Designing a minibinder against a bacterial glutathione peroxidase

A tryptophan, bulkiest of the amino acids, sits in a helical stretch of bacterial glutathione peroxidase, alongside leucines, phenylalanines, methionines and lysines. This enzyme is the target for a 63-residue minibinder. All structures and binding outcomes here are predictions from modeling, not measurements.

The target sequence: MMSGVYDVSINNMEGRPIELSEYKGKVLLIVNVASRCGYTPQYKGLQALHEKYESKGLCILAFPCNDFADQEPGSEQEIREFCDSKYGVKFYVFAKIKIRGSSPHPLYGYLEALQFPVMRAEGVKAKLFQGFANMMFWLKVGRSPGVGEVQWNFHKFIISQEGEVKGHFASDCDPFNSKIITCIEQELGK

The starting binder: MAKYFSFDSLDKSSLKEVMDKMKKFRKDVLEELLKNASGDQKDKIYEDFEEFEEFMMDFFKRQ

Predicted complex (target, then binder):
């Protein structure tokens, strides 16, 4: 039996532990975020996904992370204020976590250990960003990314209503990319 | 694809070297794509490269 996503505890912005098993039955979109990234405008798309799908059972779980070019340096309070004032975020943003290094948060340790293949947007911009992200990952980590590793800010994982990972999408897949939407709707229509 | 760099020696010269490698990568990708592109496809390619250039300039300004 594989240890599942529901065995993980996460901390809300106040530092209070929350068990991911509380989200059983929801389709989850798990995303690592940053407030100083060229992809930070994706908060707009994430909010729009929340507005479109929340009542149908989608739950967006956003995790601030400073590991990719130090683009999330602020405190939890500063991050919450940024999300509210700049993007009107109504989905939940959790306490800052680590993904890279010697002590990654157990959630991302689990997600990366699955080695779920990363899906990318099509086209020229995605190809250029993949090269950039590979170079920055190599610069920070000293090697190429492994299969299923989070390479940059705004990677998304989609988790079924039963807790099974169904998709892993790179930064260049904006929230309304057809690959993400197809995955969400497939899982919601079960 | 990208050249391997040591993270234990990151500094401004390392970032400049990464920028230079990115410019070459960008150029190589552009040349490959233009080989098979129609007129409409070329316009989209140049638009996408302009957007990527702005992304890179913004990123390196923040360093």
């Amino acid at each position: 039996m594989m240890s599942g996503v529901y065995d993980v505890s996460i901390n809300n912005m106040e530092g209070r532990p929350i068990e991911l098993s509380e989200y059983k039955g929801k389709v989850l979109l798990i995303v690592n975020v940053a407030s100083r990234c060229g992809y930070t405008p994706q908060y707009k798309g994430l909010q729009a996904l929340h507005e479109k799908y929340e009542s149908k059972g989608l739950c967006i779980l956003a995790f601030p992370c400073n590991d990719f070019a130090d683009q999330e340096p602020g405190s939890e309070q500063e991050i919450r204020e940024f999300c509210d004032s700049k993007y009107g975020v109504k989905f939940y943003v959790f306490a800052k976590i680590k993904i890279r290094g010697s002590s990654p948060h157990p959630l991302y340790g689990y997600l990366e250990a699955l080695q779920f293949p990363v899906m990318r947007a099509e086209g020229v911009k995605a190809k250029l960003f993949q090269g950039f992200a590979n170079m920055m990952f190599w610069l920070k980590v000293g090697r190429s990314p492994g299969v299923g590793e989070v390479q940059w800010n705004f990677h998304k994982f989609i988790i079924s209503q039963e807790g099974e990972v169904k998709g892993h999408f790179a930064s260049d897949c904006d929230p309304f990319n057809s690959k993400i939407i197809t995955c969400i709707e497939q899982e919601l229509g079960k | 694809m990208a050249k391997y760099f040591s993270f234990d020696s990151l500094d401004k010269s390392s970032l400049k070297e990464v920028m230079d490698k990115m410019k070459k990568f960008r150029k190589d990708v552009l040349e490959e794509l233009l080989k098979n592109a129609s007129g409409d496809q070329k316009d989209k390619i140049y638009e996408d490269f302009e957007e990527f250039e702005e992304f890179m300039m913004d990123f390196f300004k923040r360093q």

Each mutant is made from the reference, the best design so far, and compared with it. Changes are always to the binder. The first reference is the starting design, which the model cannot place reliably on the target.

Is the binder predicted to bind better with F25Y? Yes, better. Now in a defined pose, Y25 on the binder's first helix lies against target L128, G131 and M135 and hydrogen-bonds to the backbone of target K127. Tyrosine keeps the ring and adds a hydroxyl, which plausibly fixes its position on a greasy surface. This mutant becomes the reference.

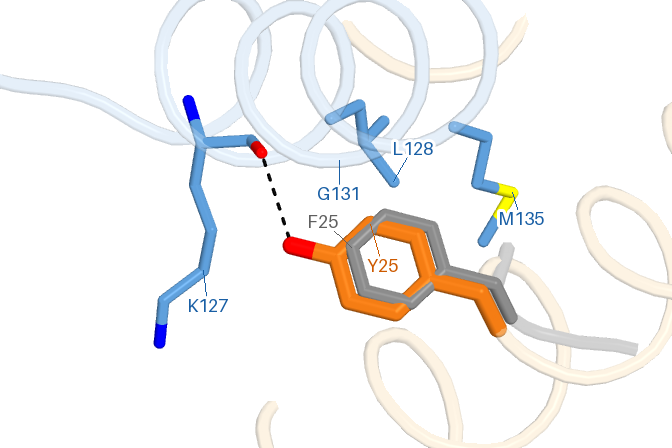
F25Y beside target K127, L128, G131 and M135, with the old side chain gray, the new one orange and target residues blue. Only one of the repeated predictions is pictured each time, with dashes for its possible hydrogen bonds; the discussion ignores those that don't recur across predictions.

Could F55N cost the binder some of its grip? No, the predicted grip tightens. F55, on the second helix, rests on target G38, F129 and F132, whereas N55 has no lasting contact. The pose shifts: binder F5 and F7 reach target N134, and F5 also meets G131, while binder K21 leaves M135 and Y25 leaves L128 and M135. Removing the ring may allow a better overall fit. F55N is carried forward.

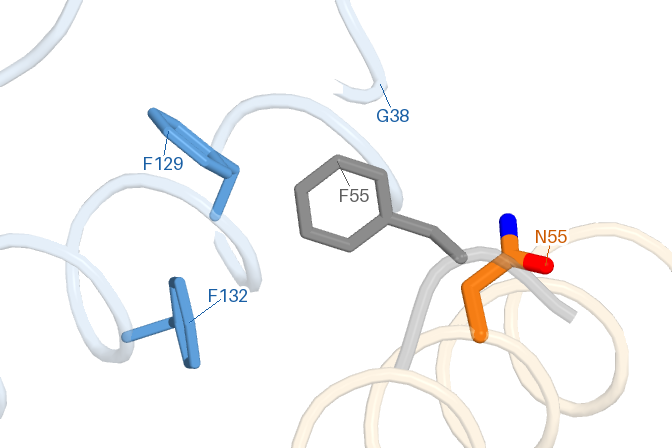
F55N with target G38, F129 and F132.

Would E51Y with F52W make the binder better? Probably not; it looks far worse. In the reference's second helix, E51 forms a salt bridge with target K125, and F52 nestles against target L128, F129 and F132. The mutant has no reliable pose. Lost charge pairing, added bulk or both could be responsible, and neither change is kept.

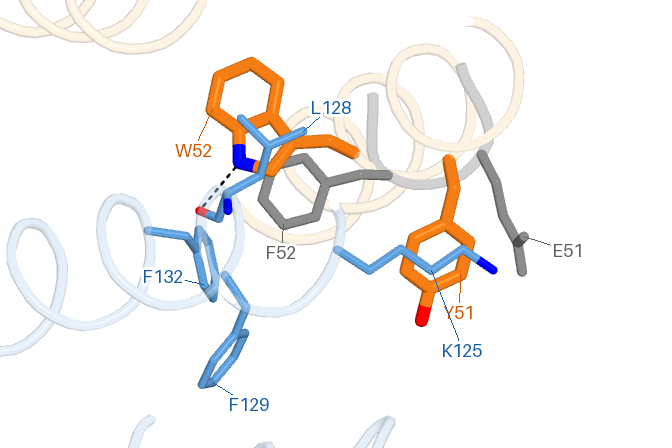
E51Y and F52W with target K125, L128, F129 and F132.

If we swap in S14K, does the binder hold on any differently? Yes, it is predicted to lose some hold. Loop residue S14 has no stable contact, and K14 only grazes target L139. The pose moves, bringing binder V18 to L139 and K21 to M135, but breaking the contacts of F5 and F7 with N134 and of F5 with G131. A long, charged side chain may fit poorly beside this hydrophobic patch. The reference stands.

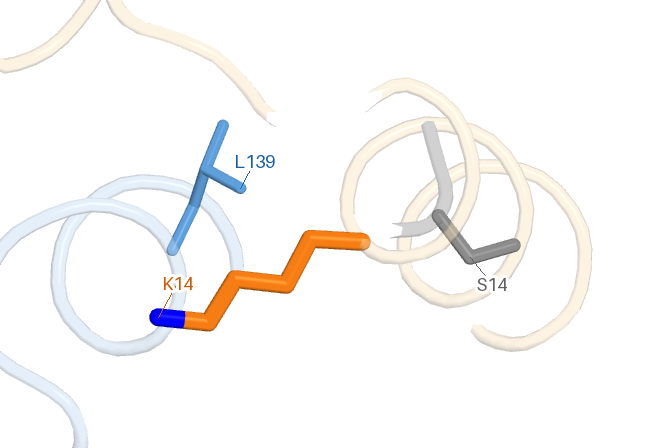
S14K near target L139, with the old binder laid onto the new pose.

What should D48E do to target engagement? Probably nothing much. Either acid at this second-helix position lies against target V124 and K125. The charge is conserved and the extra length finds no new partner, so D48 stays.

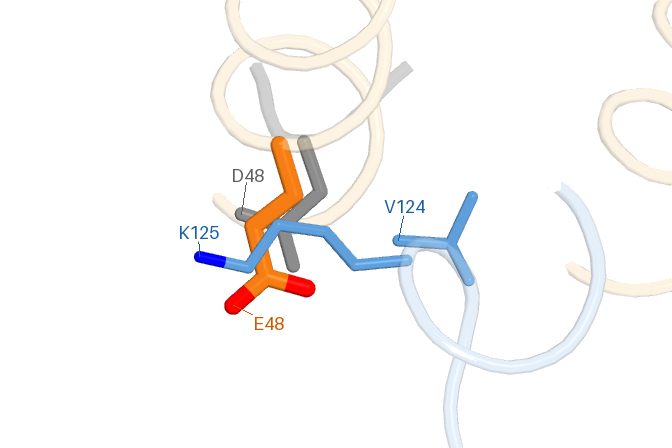
D48E with target V124 and K125.

Does the model have the binder binding better with K3Y and M22Y? Yes, far better. Loop position 3 makes no sustained contact as either residue. On the first helix, Y22 retains methionine's contacts with target G131, F132 and M135 and adds a hydrogen bond to the backbone of L128. Glycine's lack of a side chain leaves room for a ring, so Y22 is the likelier contributor, though neither change is tested alone. Both enter the reference.

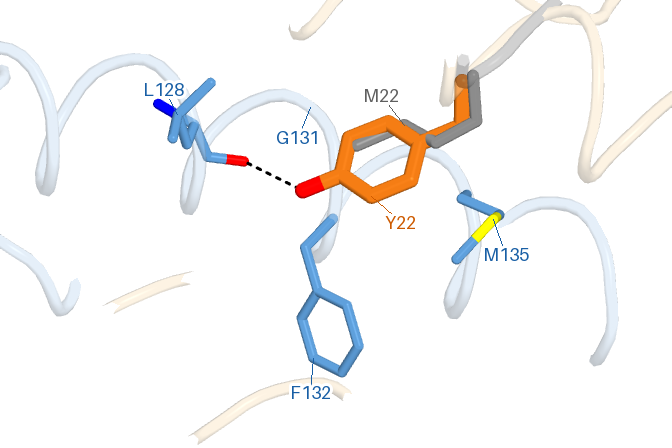
M22Y with target L128, G131, F132 and M135.

Could F7L loosen the grip? No, the modeled grip stays about as before. Like F7, the loop leucine touches target M135 and W138 and hydrogen-bonds to W138 through its backbone. It gives up N134, while binder F5 picks up M135. A smaller hydrophobic side chain seems adequate, but the reference keeps F7.

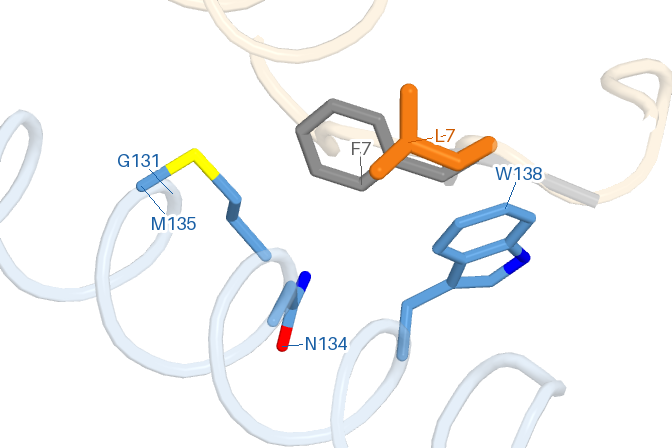
F7L with target G131, N134, M135 and W138.

Would S14K improve the present reference? Probably not; it looks far worse. Where serine has no partner, lysine now leans on target W138, and the pose shifts again. Binder F5 gains target A69 and M136, and I45 gains V124, but F59 loses W152. The added contacts apparently do not repay the displacement, and S14 remains.

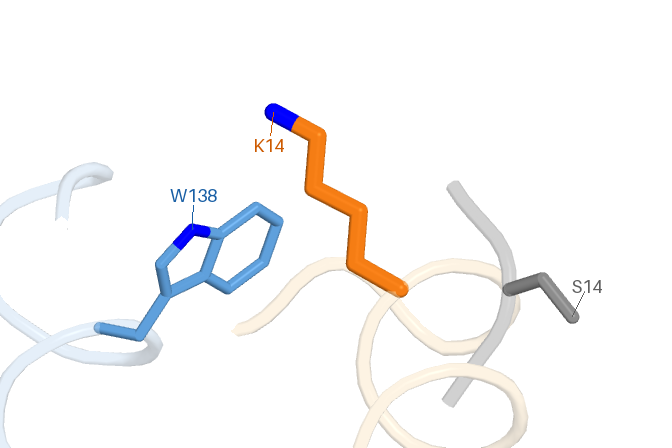
S14K with target W138.

With D11Y and K12W swapped in, does the hold differ? Yes, the computed hold is much weaker. In the binder's loop, D11 has no persistent contact and K12 just brushes target W138 and G142. Neither new ring finds a partner. The contacts do not explain so large a drop, though trading charges for aromatics might disturb the loop. Both changes are dropped.

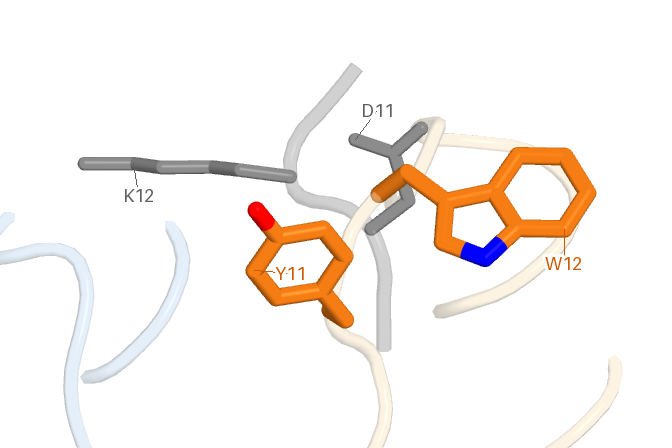
D11Y and K12W, with the old binder laid onto the new pose and no target residue close enough to draw.

What follows for engagement from S14K with N55Y? Probably much weaker engagement. Both positions go from uninvolved to touching the target, K14 at W138 and Y55 at F132, and binder F52 also meets F132 as the pose moves. S14K alone already fares very badly, so the tyrosine cannot be judged separately. The reference is unchanged.

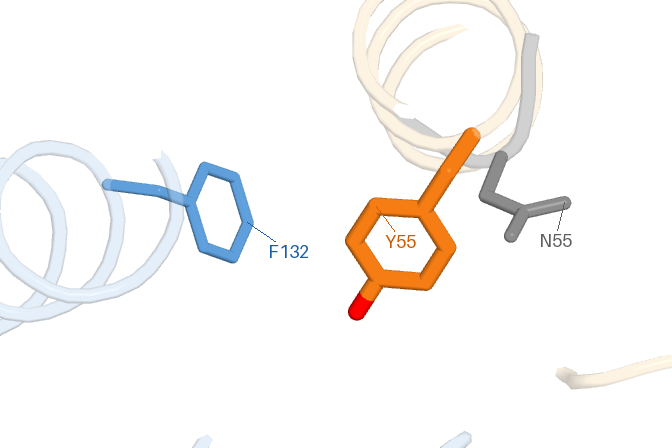
N55Y with target F132.

Is binding expected to improve with L10V? No, it is about the same. Loop residue L10 rests against target W138, which the shorter valine scarcely reaches. A close fit here seems dispensable, and L10 is retained.

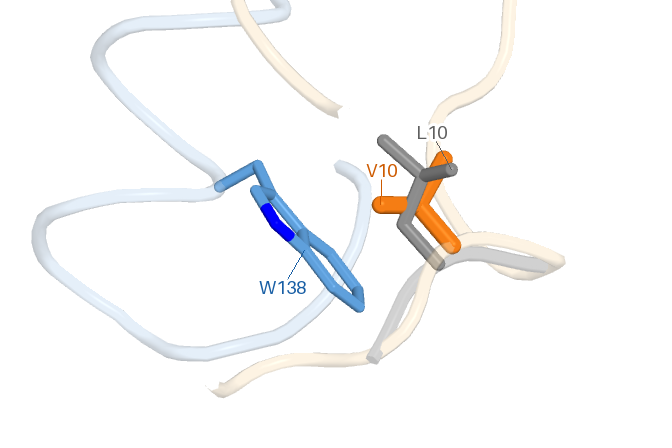
L10V with target W138.

Could F5N cost the binder some grip? Yes, the predicted grip loosens greatly. The backbone of loop residue F5 hydrogen-bonds to target N134, while N5 has no steady contact. Asparagine has the same backbone atoms, so the ring presumably helps hold the loop where that bond can form. F5 stays.

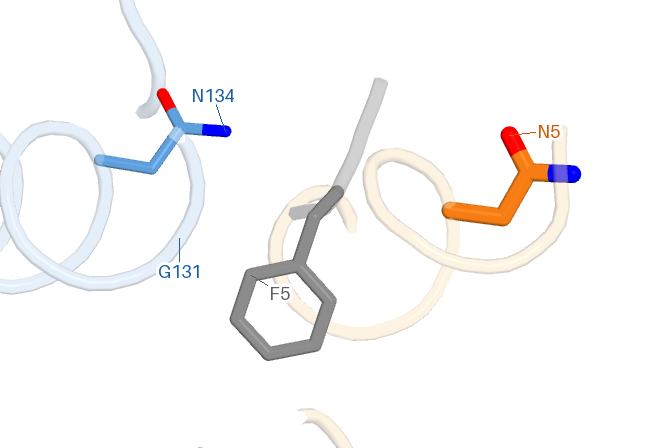
F5N with target G131 and N134.

Would M56L make the binder better? Probably not; it looks unchanged. On the second helix, methionine and leucine both sit against target F132, as suits hydrophobic residues of similar size. The reference keeps M56.

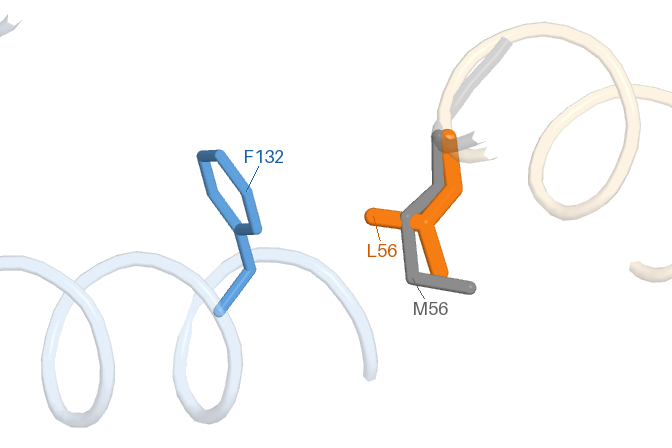
M56L with target F132.

If K21R goes in, does the binder hold on differently? Not really; the prediction is much as before. Neither residue at this first-helix position engages the target consistently, and the positive charge is preserved. The change is not adopted.

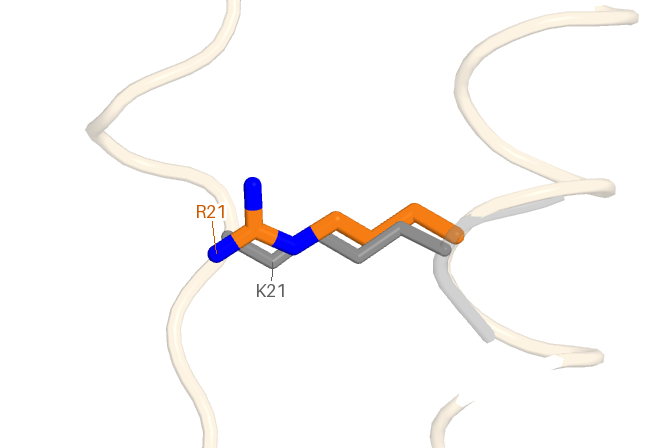
K21R, with no target residue close enough to draw.

How should S14K with R26L affect engagement? It probably becomes far weaker. K14 again reaches target W138, while on the first helix L26 only skims the target L128 that R26 lies against. In the shifted pose, binder F5 gains A69 and M136 and L10 gains L139, but Y22 loses its hydrogen bond, V29 leaves L128 and F52 leaves F129. S14K could account for the decline by itself. Neither change is kept.

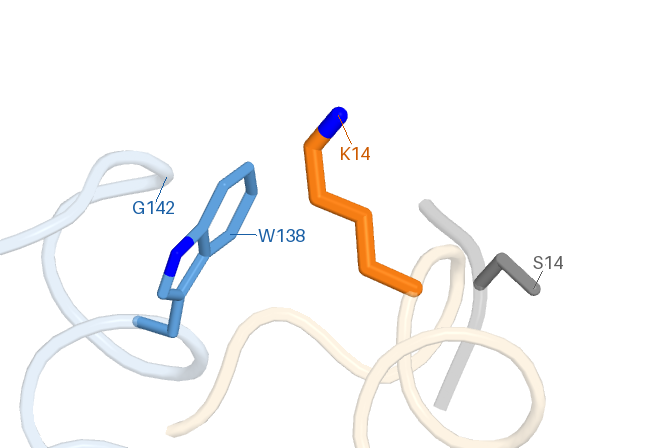
S14K near target W138 and G142, with the old binder laid onto the new pose.

Is the binder predicted to bind better with S14K and L15T? No, far worse. K14 contacts target W138, and the smaller, more polar T15 on the first helix nearly loses leucine's contact with target L139. As the pose moves, binder Y4 reaches R36 and F5 reaches A69 and M136, while L33 leaves K127 and F59 leaves W152. With S14K present, the share due to L15T is unknown. The reference stands.

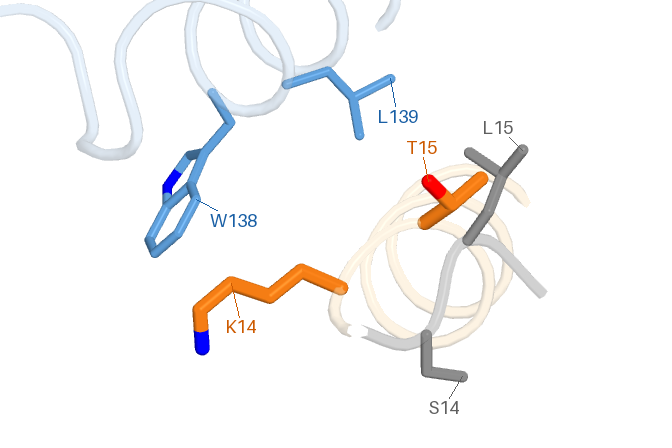
S14K and L15T with target W138 and L139.

Could F52W alone cost some grip? Yes, the modeled grip loosens. Tryptophan keeps phenylalanine's contacts with target L128 and F129 and adds F132, but binder M56 loses F132. The larger ring may crowd out its neighbor, which would also fit the earlier result with E51Y. F52 stays.

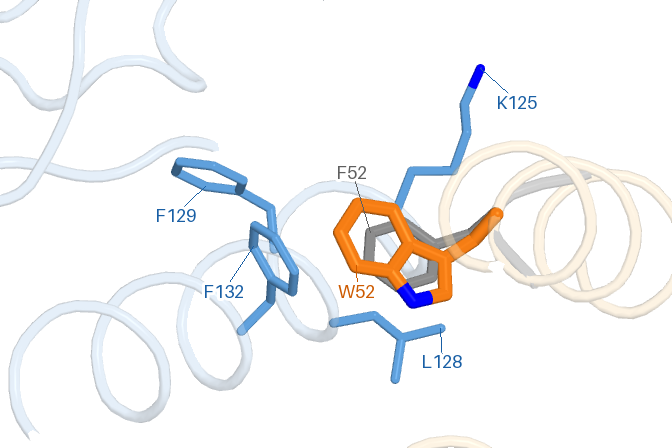
F52W with target K125, L128, F129 and F132.

The best design combines K3Y, M22Y, F25Y and F55N. It has a confidently modeled interface and is predicted to bind far better than the start.

Its sequence: MAYYFSFDSLDKSSLKEVMDKYKKYRKDVLEELLKNASGDQKDKIYEDFEEFEENMMDFFKRQ

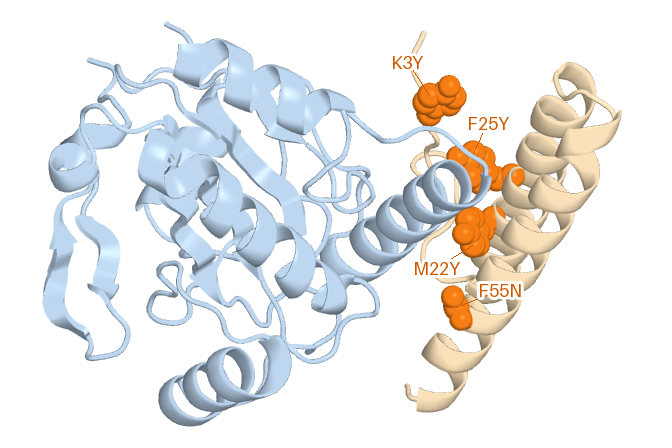
The final complex, with the target pale blue, the binder pale orange and side chains that differ from the start as orange spheres.

The predictions favor a binder that covers the target's helical surface from V124 to L139 with hydrophobic side chains and a few well-placed polar groups. Tyrosines at binder positions 22 and 25 flank target G131 and hydrogen-bond to the backbones of L128 and K127. Binder L15, V18 and M19 cover the patch of M135, W138 and L139, while F49, F52, M56, F59 and F60 span V124, L128, F129 and F132, with F59 extending to W152. Acidic D48 and E51 face target K125. In the binder's loop, F5 and F7 make backbone hydrogen bonds to target N134 and W138, and S6 and D8 bond to S144.

The models prefer phenylalanine to asparagine at binder position 5, and asparagine to phenylalanine at 55. They tolerate conservative changes at 7, 10, 21, 48 and 56. They disfavor lysine at 14, tryptophan at 52, and the pair of aromatics at 11 and 12, and they suggest avoiding new contacts that displace existing ones.